Nanobody edits at the surface of a DUF5988 family protein

The target is a DUF5988 family protein from Nonomuraea, or possibly one domain of it: MTVPSFNGSSSAVPPRSRREPVEVALEGGPADVPRTLHVMHDVVSAGKIKIPRNGGYEHFERVSVSVDSADPPIFRWTTRTKVAE

The starting binder is a nanobody of 126 residues: QVQLVESGGGLVQAGDSLRLSCAASGRTGKTDDMAWFRQAPGKEREFVAAIVDEFFLMYYADSVRGRFTISKDNAKNTVNLRMNSLKSEDTAIYYCAADRKSGGFPVLGRMSRDYWGQGTQVTVSS

Predicted structure:
């Protein structure tokens, strides 16, 4: 099983789940980070988002999963890391 | 060299849906960030939507959020913009743009995109 690099884009049947991206709300962190993103559902399930920014990543973690499902999940800024050197 | 070709524009009525496609050829690279911009007559080009290839993060301008959906089809090397509930103010030339390996946040709406298509006209009448 090869890892495709785009020329085949067929390592798995494309969009196996066919799930639509999920809208999430971002709280905290730098002001120039958007307050709304759409991410794949497995990112929401993992409870962590990394946003590439200024040579590093801004890290967000999901706030409690017990919130009702009517509102977008909320992810709160926790820290920033640099791209490894 | 990368070439971007938009398609799917046309004349539609308010409330209709339309799907734009952007086909990339050449050395687009697997980590390029892709975006849609638009320009109405007499106005500056404005950001519409972007998809960041790393982690597949998607952003939208407030004016289209909830109505437009950006997606990427890796099998066809295309980026799509599905436009629902179209309004007359969506009338514009829509441009596809790509950056080779972005180090920044694509939502900034910068005109520093490395590659631009020729545009496709979308006209929404009431």
């Amino acid at each position: 099983m090869t890892v495709p690099s785009f020329n085949g884009s067929s390592s798995a049947v494309p969009p196996r789940s066919r799930r639509e991206p999920v809208e999430v709300a971002l709280e905290g962190g730098p002001a120039d980070v958007p307050r709304t993103l759409h991410v794949m559902h497995d990112v929401v399930s993992a409870g962590k988002i990394k946003i590439p920014r200024n040579g590093g990543y801004e890290h967000f973690e999901r706030v409690s999963v017990s919130v009702d499902s009517a509102d977008p999940p909320i992810f709160r800024w926790t820290t920033r890391t640099k791209v490894a050197e | 060299q990368v070439q971007l070709v938009e398609s799917g524009g046309g004349l539609v009525q308010a409330g209709d849906s339309l799907r734009l496609s952007c086909a990339a050829s050449g050395r687009t690279g697997k980590t390029d960030d892709m975006a849609w911009f638009r320009q109405a007559p007499g106005k500056e080009r404005e950001f519409v939507a972007a998809i960041v290839d790393e982690f597949f993060l998607m952003y939208y301008a407030d004016s289209v959020r909830g109505r437009f959906t950006i997606s990427k089809d890796n099998a066809k090397n295309t980026v799509n913009l599905r436009m629902n509930s179209l309004k007359s103010e969506d009338t514009a030339i829509y441009y596809c743009a790509a950056d080779r390996k972005s180090g920044g946040f694509p939502v900034l709406g910068r005109m520093s995109r490395d590659y631009w298509g020729q545009g496709t006209q979308v006209t929404v009448s009431s």

Numbering runs sequentially along each chain and follows no antibody scheme. The site consists mainly of target strands, carrying T36, L37, H38, K50, I51 and Y57, and loop residues such as P21 and P34. Initially the binder's CDR2 supplies most contacts. Its M58 forms a backbone hydrogen bond with target H38, while its F55 lies against target K50 and Y57, its L57 against target I51, and its Y59 against target P34 and L37. From CDR3, F105 reaches target P34 and I51, and framework R65 forms a salt bridge with target E23.

All structures here are computed, and every outcome rests on a predicted score for the interface, with no affinity measured. Edits are always in the binder, and each mutant is compared with the template, the best design up to that point.

1. F55L/G104V is expected to be a weaker binder than the starting template. In the template, binder F55 rests on target K50 and Y57, and binder G104 only grazes target P52. The mutant cannot be placed reliably, so whether the lost ring or the bulk added to CDR3 is responsible remains open.

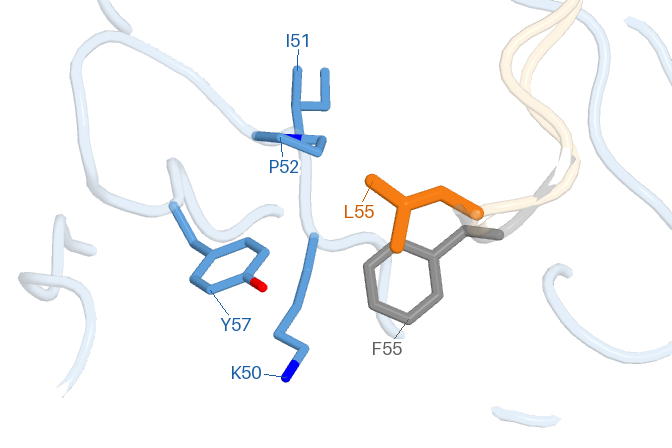
F55L, with the mutant overlaid on the template's pose, near target K50, I51, P52 and Y57, with the old side chain gray, the new one orange and target residues blue. Throughout, dashed lines are the polar contacts of just the one model drawn; the text goes by what most predictions agree on, which may be fewer bonds.

2. M58D/Y59L/G103S/V107Y is far inferior by the score, and its placement is uncertain. Binder M58 normally lies against target P21 and H38, and binder Y59 against target P34 and L37. A charge and a smaller side chain may suit these surfaces poorly, although the CDR3 edits could also contribute.

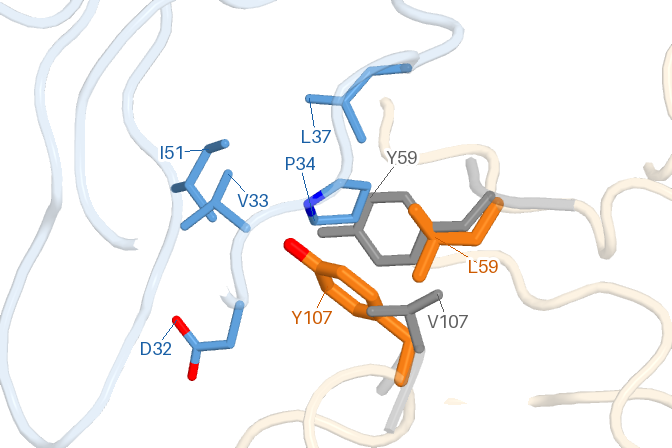
V107Y and Y59L, overlaid on the template's pose, near target D32, V33, P34, L37 and I51.

3. F56G/F105W is predicted to bind more tightly and becomes the template. Binder F56 made only glancing contacts, whereas the glycine forms a backbone hydrogen bond with target M40, which binder M58 now also touches. Removing the ring plausibly lets the backbones approach. Meanwhile, binder W105 rests on target P52, where the phenylalanine met P34 and I51, so the credit cannot be assigned to either edit.

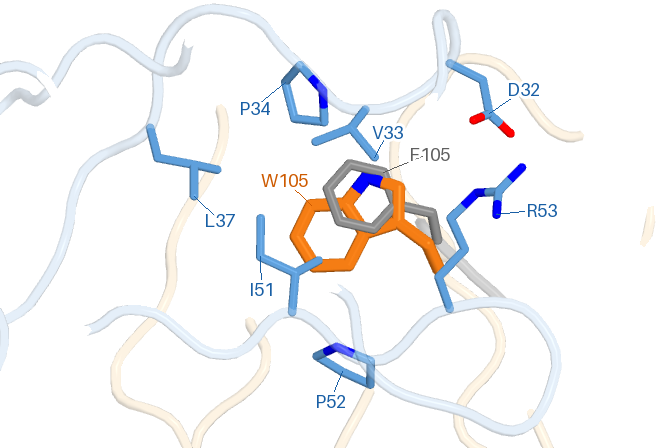
F105W beside target P34, L37, I51, P52 and R53.

4. D99V/L108R is expected to be a much weaker binder, and no dependable complex emerges. Binder D99 has no lasting target contact in the template, but binder L108 covers target D32, V33 and P34. Arginine may fit this partly nonpolar patch badly, or losing the aspartate may reshape CDR3.

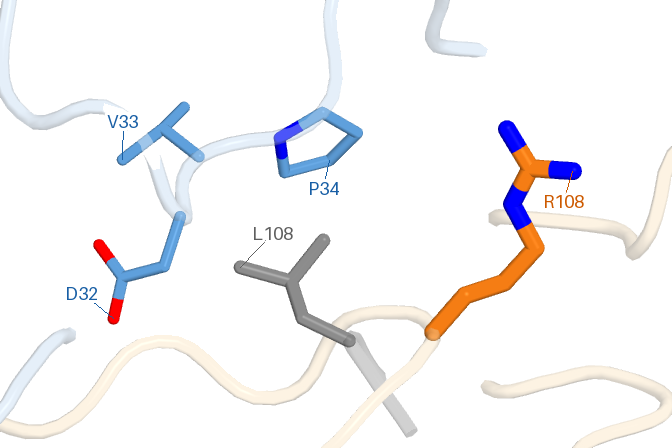
L108R, overlaid on the template's pose, near target D32, V33 and P34.

5. F55Y/G104S is inferior by the score. Binder Y55 keeps target P52 and Y57 and adds a hydrogen bond to the latter, but loses target K50. Binder S104 gives up the glycine's faint contacts, and binder M58 leaves target M40. The added hydrogen bond apparently does not repay these losses.

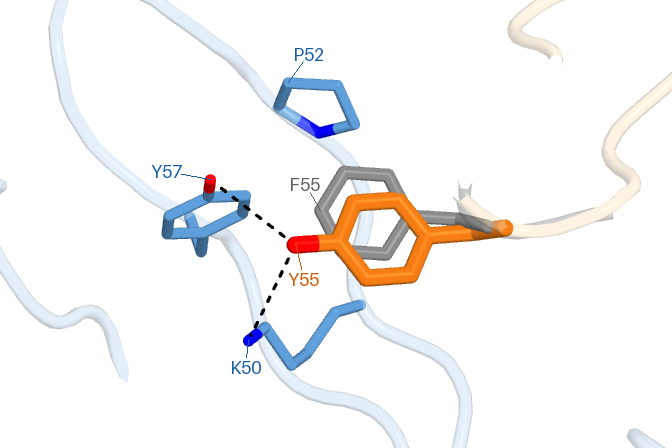
F55Y beside target K50, P52 and Y57.

6. F55Y/G56H/Y59F is predicted to bind more weakly. Here binder Y55 retains all the phenylalanine's partners and hydrogen-bonds to target Y57, and binder F59 still covers target P34 and L37. Binder H56 leans on target M40 without the backbone hydrogen bond, and binder M58 loses that residue too. A side chain at position 56 may hold the backbones apart.

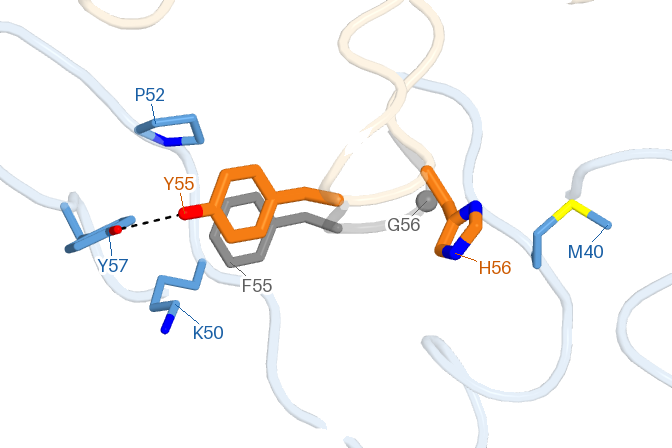
F55Y and G56H beside target M40, K50, P52 and Y57.

7. F55N/G103A scores about level with the template, which is retained. Binder N55 only brushes target K50, P52 and Y57, and binder A103 stays peripheral. Binder G56 and M58 also lose their hold on target M40. These losses do not explain the unchanged outcome, which suggests that a ring at 55 is not indispensable.

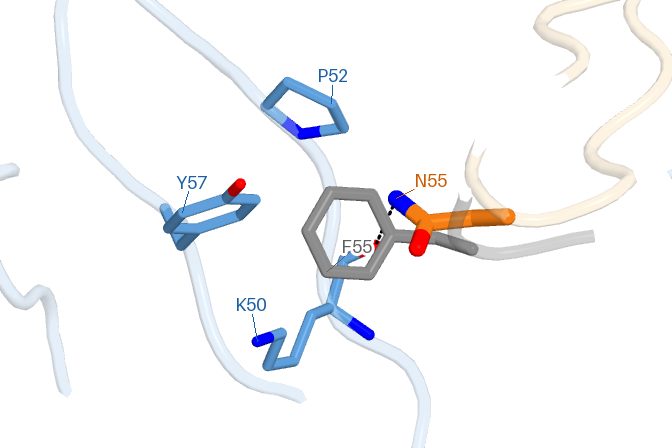
F55N beside target K50, P52 and Y57.

8. For F55M/L57Q/G104E/W105D, predicted binding is much weaker, and the arrangement of the complex is unresolved. The edits put a polar group where binder L57 met target I51, and a charge where binder W105 met target P52. Burying such groups is generally costly, but the simultaneous changes prevent a firm attribution.

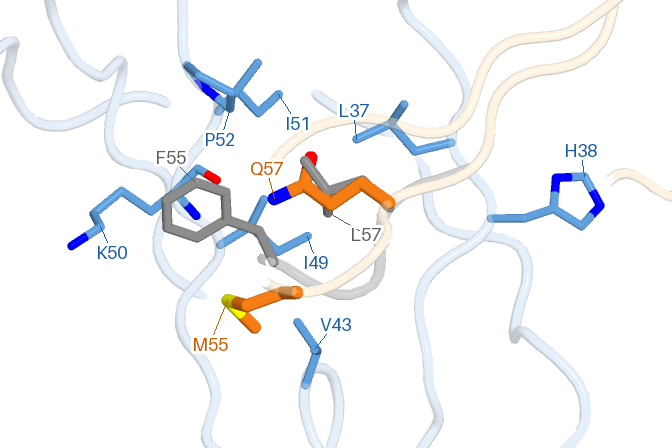
L57Q and F55M, overlaid on the template's pose, near target L37, I49, K50, I51 and P52.

9. L57H/Y59M/R110N is far inferior by the score and has no trustworthy placement. Binder R110 lacks a stable target contact, so suspicion falls on binder L57 and Y59, which together cover target I51, L37 and P34. Histidine is more polar than leucine, and methionine lacks tyrosine's flat face.

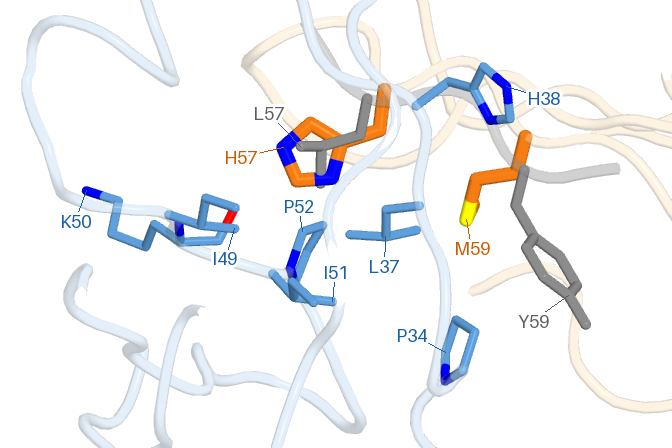
Y59M and L57H, overlaid on the template's pose, near target P34, L37 and I51.

10. F55Y/Y59K/V107T is expected to be a far weaker binder, with no reliable binding mode. Binder Y59 and V107 both touch target P34 in the template, and both replacements are more polar. Since earlier F55Y mutants kept a defined complex, the loss of nonpolar cover on this proline is the likelier cause.

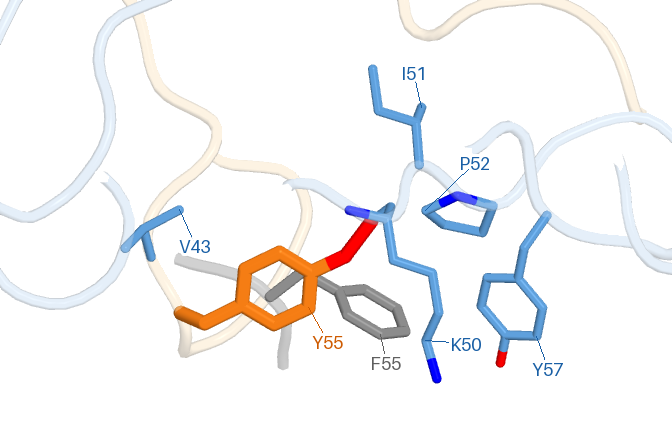
F55Y near target V43, K50, I51, P52 and Y57.

11. G56P/L57K/S102K/G103N is predicted to bind much more weakly, and its position on the target is undetermined. Proline restricts the backbone and has no amide hydrogen, which could disrupt the bond between binder G56 and target M40. Lysine at 57 would bring charge toward target I51. The CDR3 edits alter residues with little or no contact.

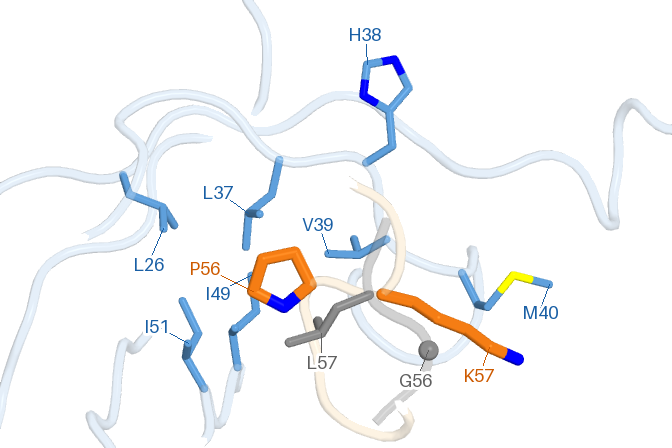
L57K and G56P, overlaid on the template's pose, near target L37, V39, M40, I49 and I51.

12. D99V/G104P/W105H/L108R is inferior by the score and adopts a different pose. Binder V99, where the aspartate had no steady partner, meets target P52, G56, Y57 and V83. Binder H105 and R108 leave their former patches and merely skim target A84, while binder P104 is disengaged. The rearrangement says little about each residue's fit at the original site.

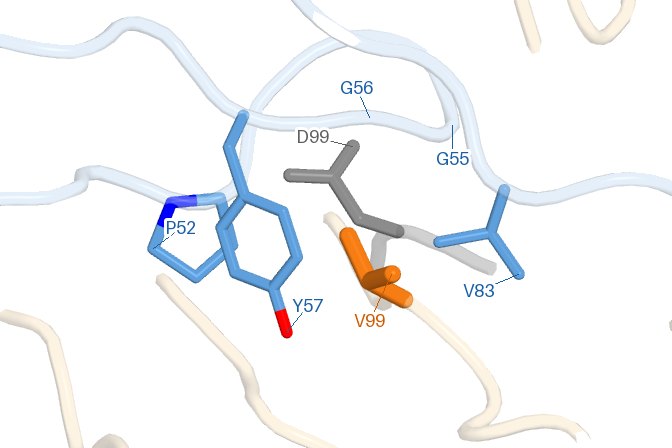
D99V, with the template overlaid on the new pose, near target P52, G55, G56, Y57 and V83.

13. With L57I/Y59F/G104R, the nanobody is expected to be a weaker binder. Binder I57 keeps target I51 and adds L37, but binder F59 retains only target L37, losing P34. Binder R104 just grazes target N54. The lost proline contact may matter, although mutant 6 kept it with phenylalanine and also declined.

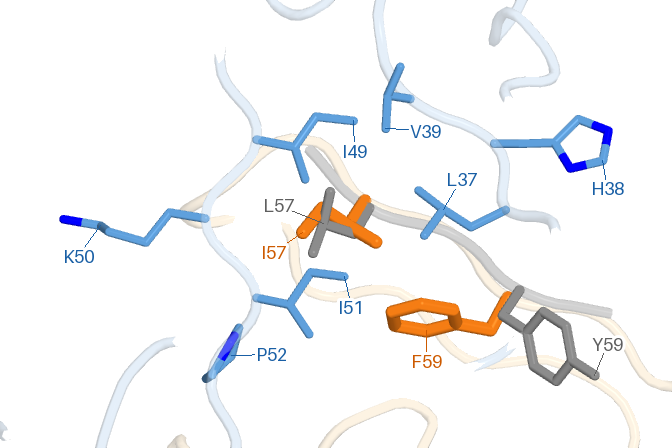
L57I and Y59F beside target L37, V39, I49 and I51.

14. G56N/G103M/L108F/R110Q is predicted to bind more weakly. Like the earlier histidine, binder N56 touches target M40 while the backbone bond and the contact from binder M58 disappear, again suggesting that glycine fits best. Binder F108 abandons target D32, V33 and P34, and neither M103 nor Q110 finds a lasting partner.

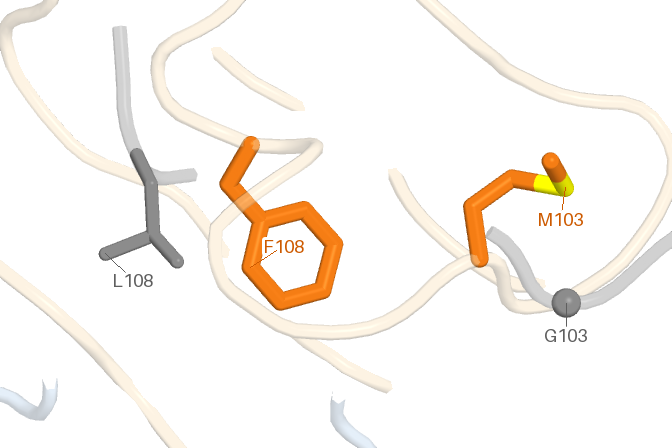
L108F and G103M, with the template overlaid on the new pose and no target residue close enough to be drawn.

15. V52I/L108P leaves predicted binding essentially unchanged, and the template stays. The larger binder I52 settles against target P52, which valine scarcely reached, while binder P108 loses target D32, V33 and P34. Either the gain offsets the loss, or neither contact matters much.

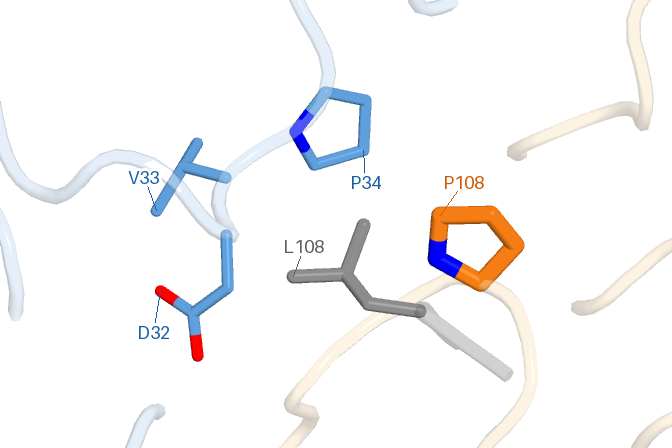
L108P near target D32, V33 and P34.

16. V52L/W105H/P106Q/V107L is superior by the score and becomes the template. Binder L52 makes a firm nonpolar contact with target P52. However, binder H105 and L107 lose target P52 and P34, respectively, and position 106 remains unengaged. Isoleucine at 52 also reached the proline without a net gain, so the contacts do not fully explain this result.

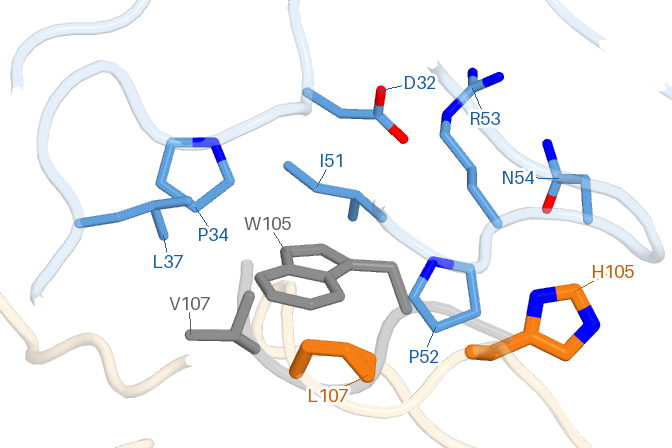
W105H and V107L near target D32, P34, I51, P52 and N54.

17. G29V/E54G/L57I is expected to be a much weaker binder. Binder positions 29 and 54 have no steady target contact before or after, and binder I57 exchanges target V39 for L37 while keeping I51. So modest a shift hardly accounts for the drop; removing one glycine and introducing another may disturb the loops.

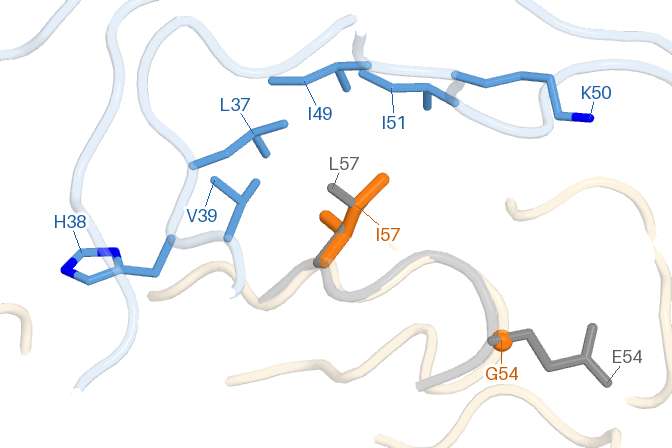
L57I and E54G near target L37, V39, I49 and I51.

18. L57I/R110E/M111G is predicted to bind more tightly and is carried forward as the template. Binder I57 moves from target V39 and I51 to L37. Positions 110 and 111 still have no stable target contact, yet binder G103 gains a backbone hydrogen bond with target G55, and binder H105 gains one with target N54 while resting on P52. Because L57I also appeared in inferior mutants, an indirect adjustment of CDR3 is the more plausible explanation.

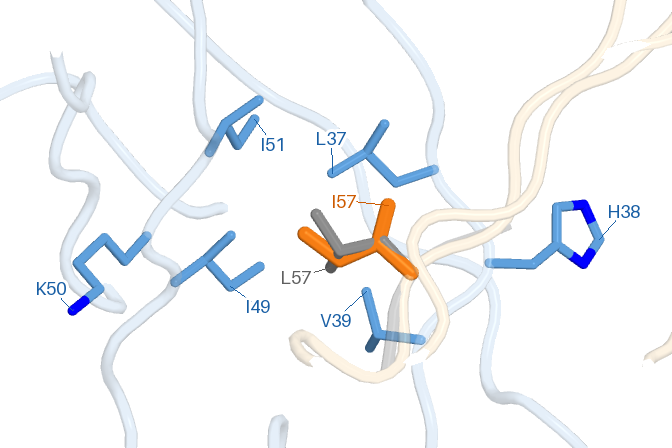
L57I beside target L37, V39, I49 and I51.

19. Y59P/G103Y/L108F is far inferior by the score. Binder Y103 touches target V83 in place of the glycine's backbone bonds to target G55 and G56. Binder P59 keeps target L37 but loses P34, which binder F108 now meets. Binder L107 loses target V33, while I57 and M58 gain target V39. The new side-chain contacts seem a poor exchange for the backbone bonds and the tyrosine at 59.

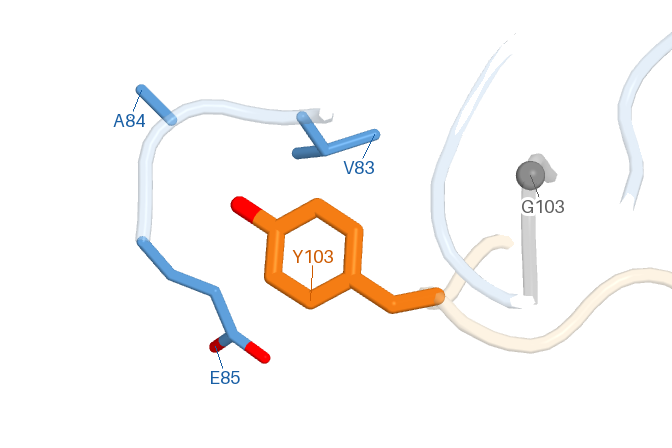
G103Y, with the template overlaid on the new pose, near target V83, A84 and E85.

The best design is mutant 18, which accumulates V52L/F56G/L57I/F105H/P106Q/V107L/R110E/M111G. It has a confidently modelled interface and is predicted to bind much more tightly than the starting nanobody.

Its sequence is: QVQLVESGGGLVQAGDSLRLSCAASGRTGKTDDMAWFRQAPGKEREFVAAILDEFGIMYYADSVRGRFTISKDNAKNTVNLRMNSLKSEDTAIYYCAADRKSGGHQLLGEGSRDYWGQGTQVTVSS

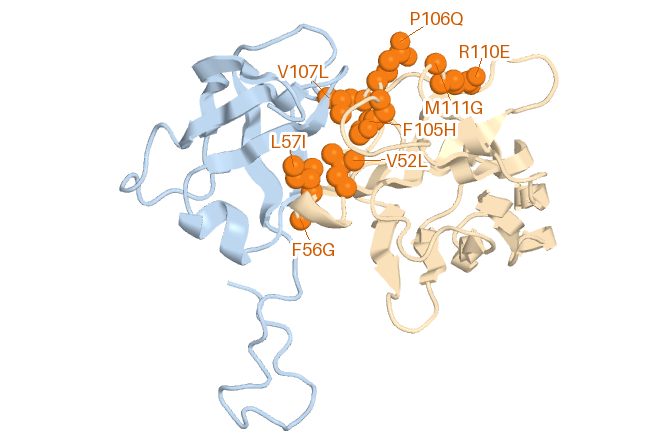
The final complex, with the target pale blue, the binder pale orange and the side chains that differ from the start as orange spheres.

The predictions favor a binder that makes backbone hydrogen bonds to this target and covers the neighboring nonpolar surface. In CDR2, binder G56 and M58 bond to target M40 and H38; in CDR3, binder G103 bonds to target G55 and G56, and binder H105 to target N54. Glycine appears preferable at 56, and at 103 once these bonds form.

For side chains, the models favor leucine or isoleucine at binder position 57, beside target L37 or I51, and tyrosine at 59, across target P34 and L37. Binder L52, F55 and H105 surround target P52, although asparagine at 55 is tolerated in one mutant. Binder L107 covers target V33, P34 and I51, M58 lies on target P21 and H38, and framework Y60 and R65 meet target H38 and T36.

The predictions disfavor polar or charged residues at binder position 57, aspartate at 58, replacement of Y59, and side chains that displace the backbone bonds. Tyrosine at 55 brings no net gain in any mutant, even where it adds a hydrogen bond. Because every mutant combines edits, these preferences are inferences, and residues outside the interface may matter through their effect on loop shape.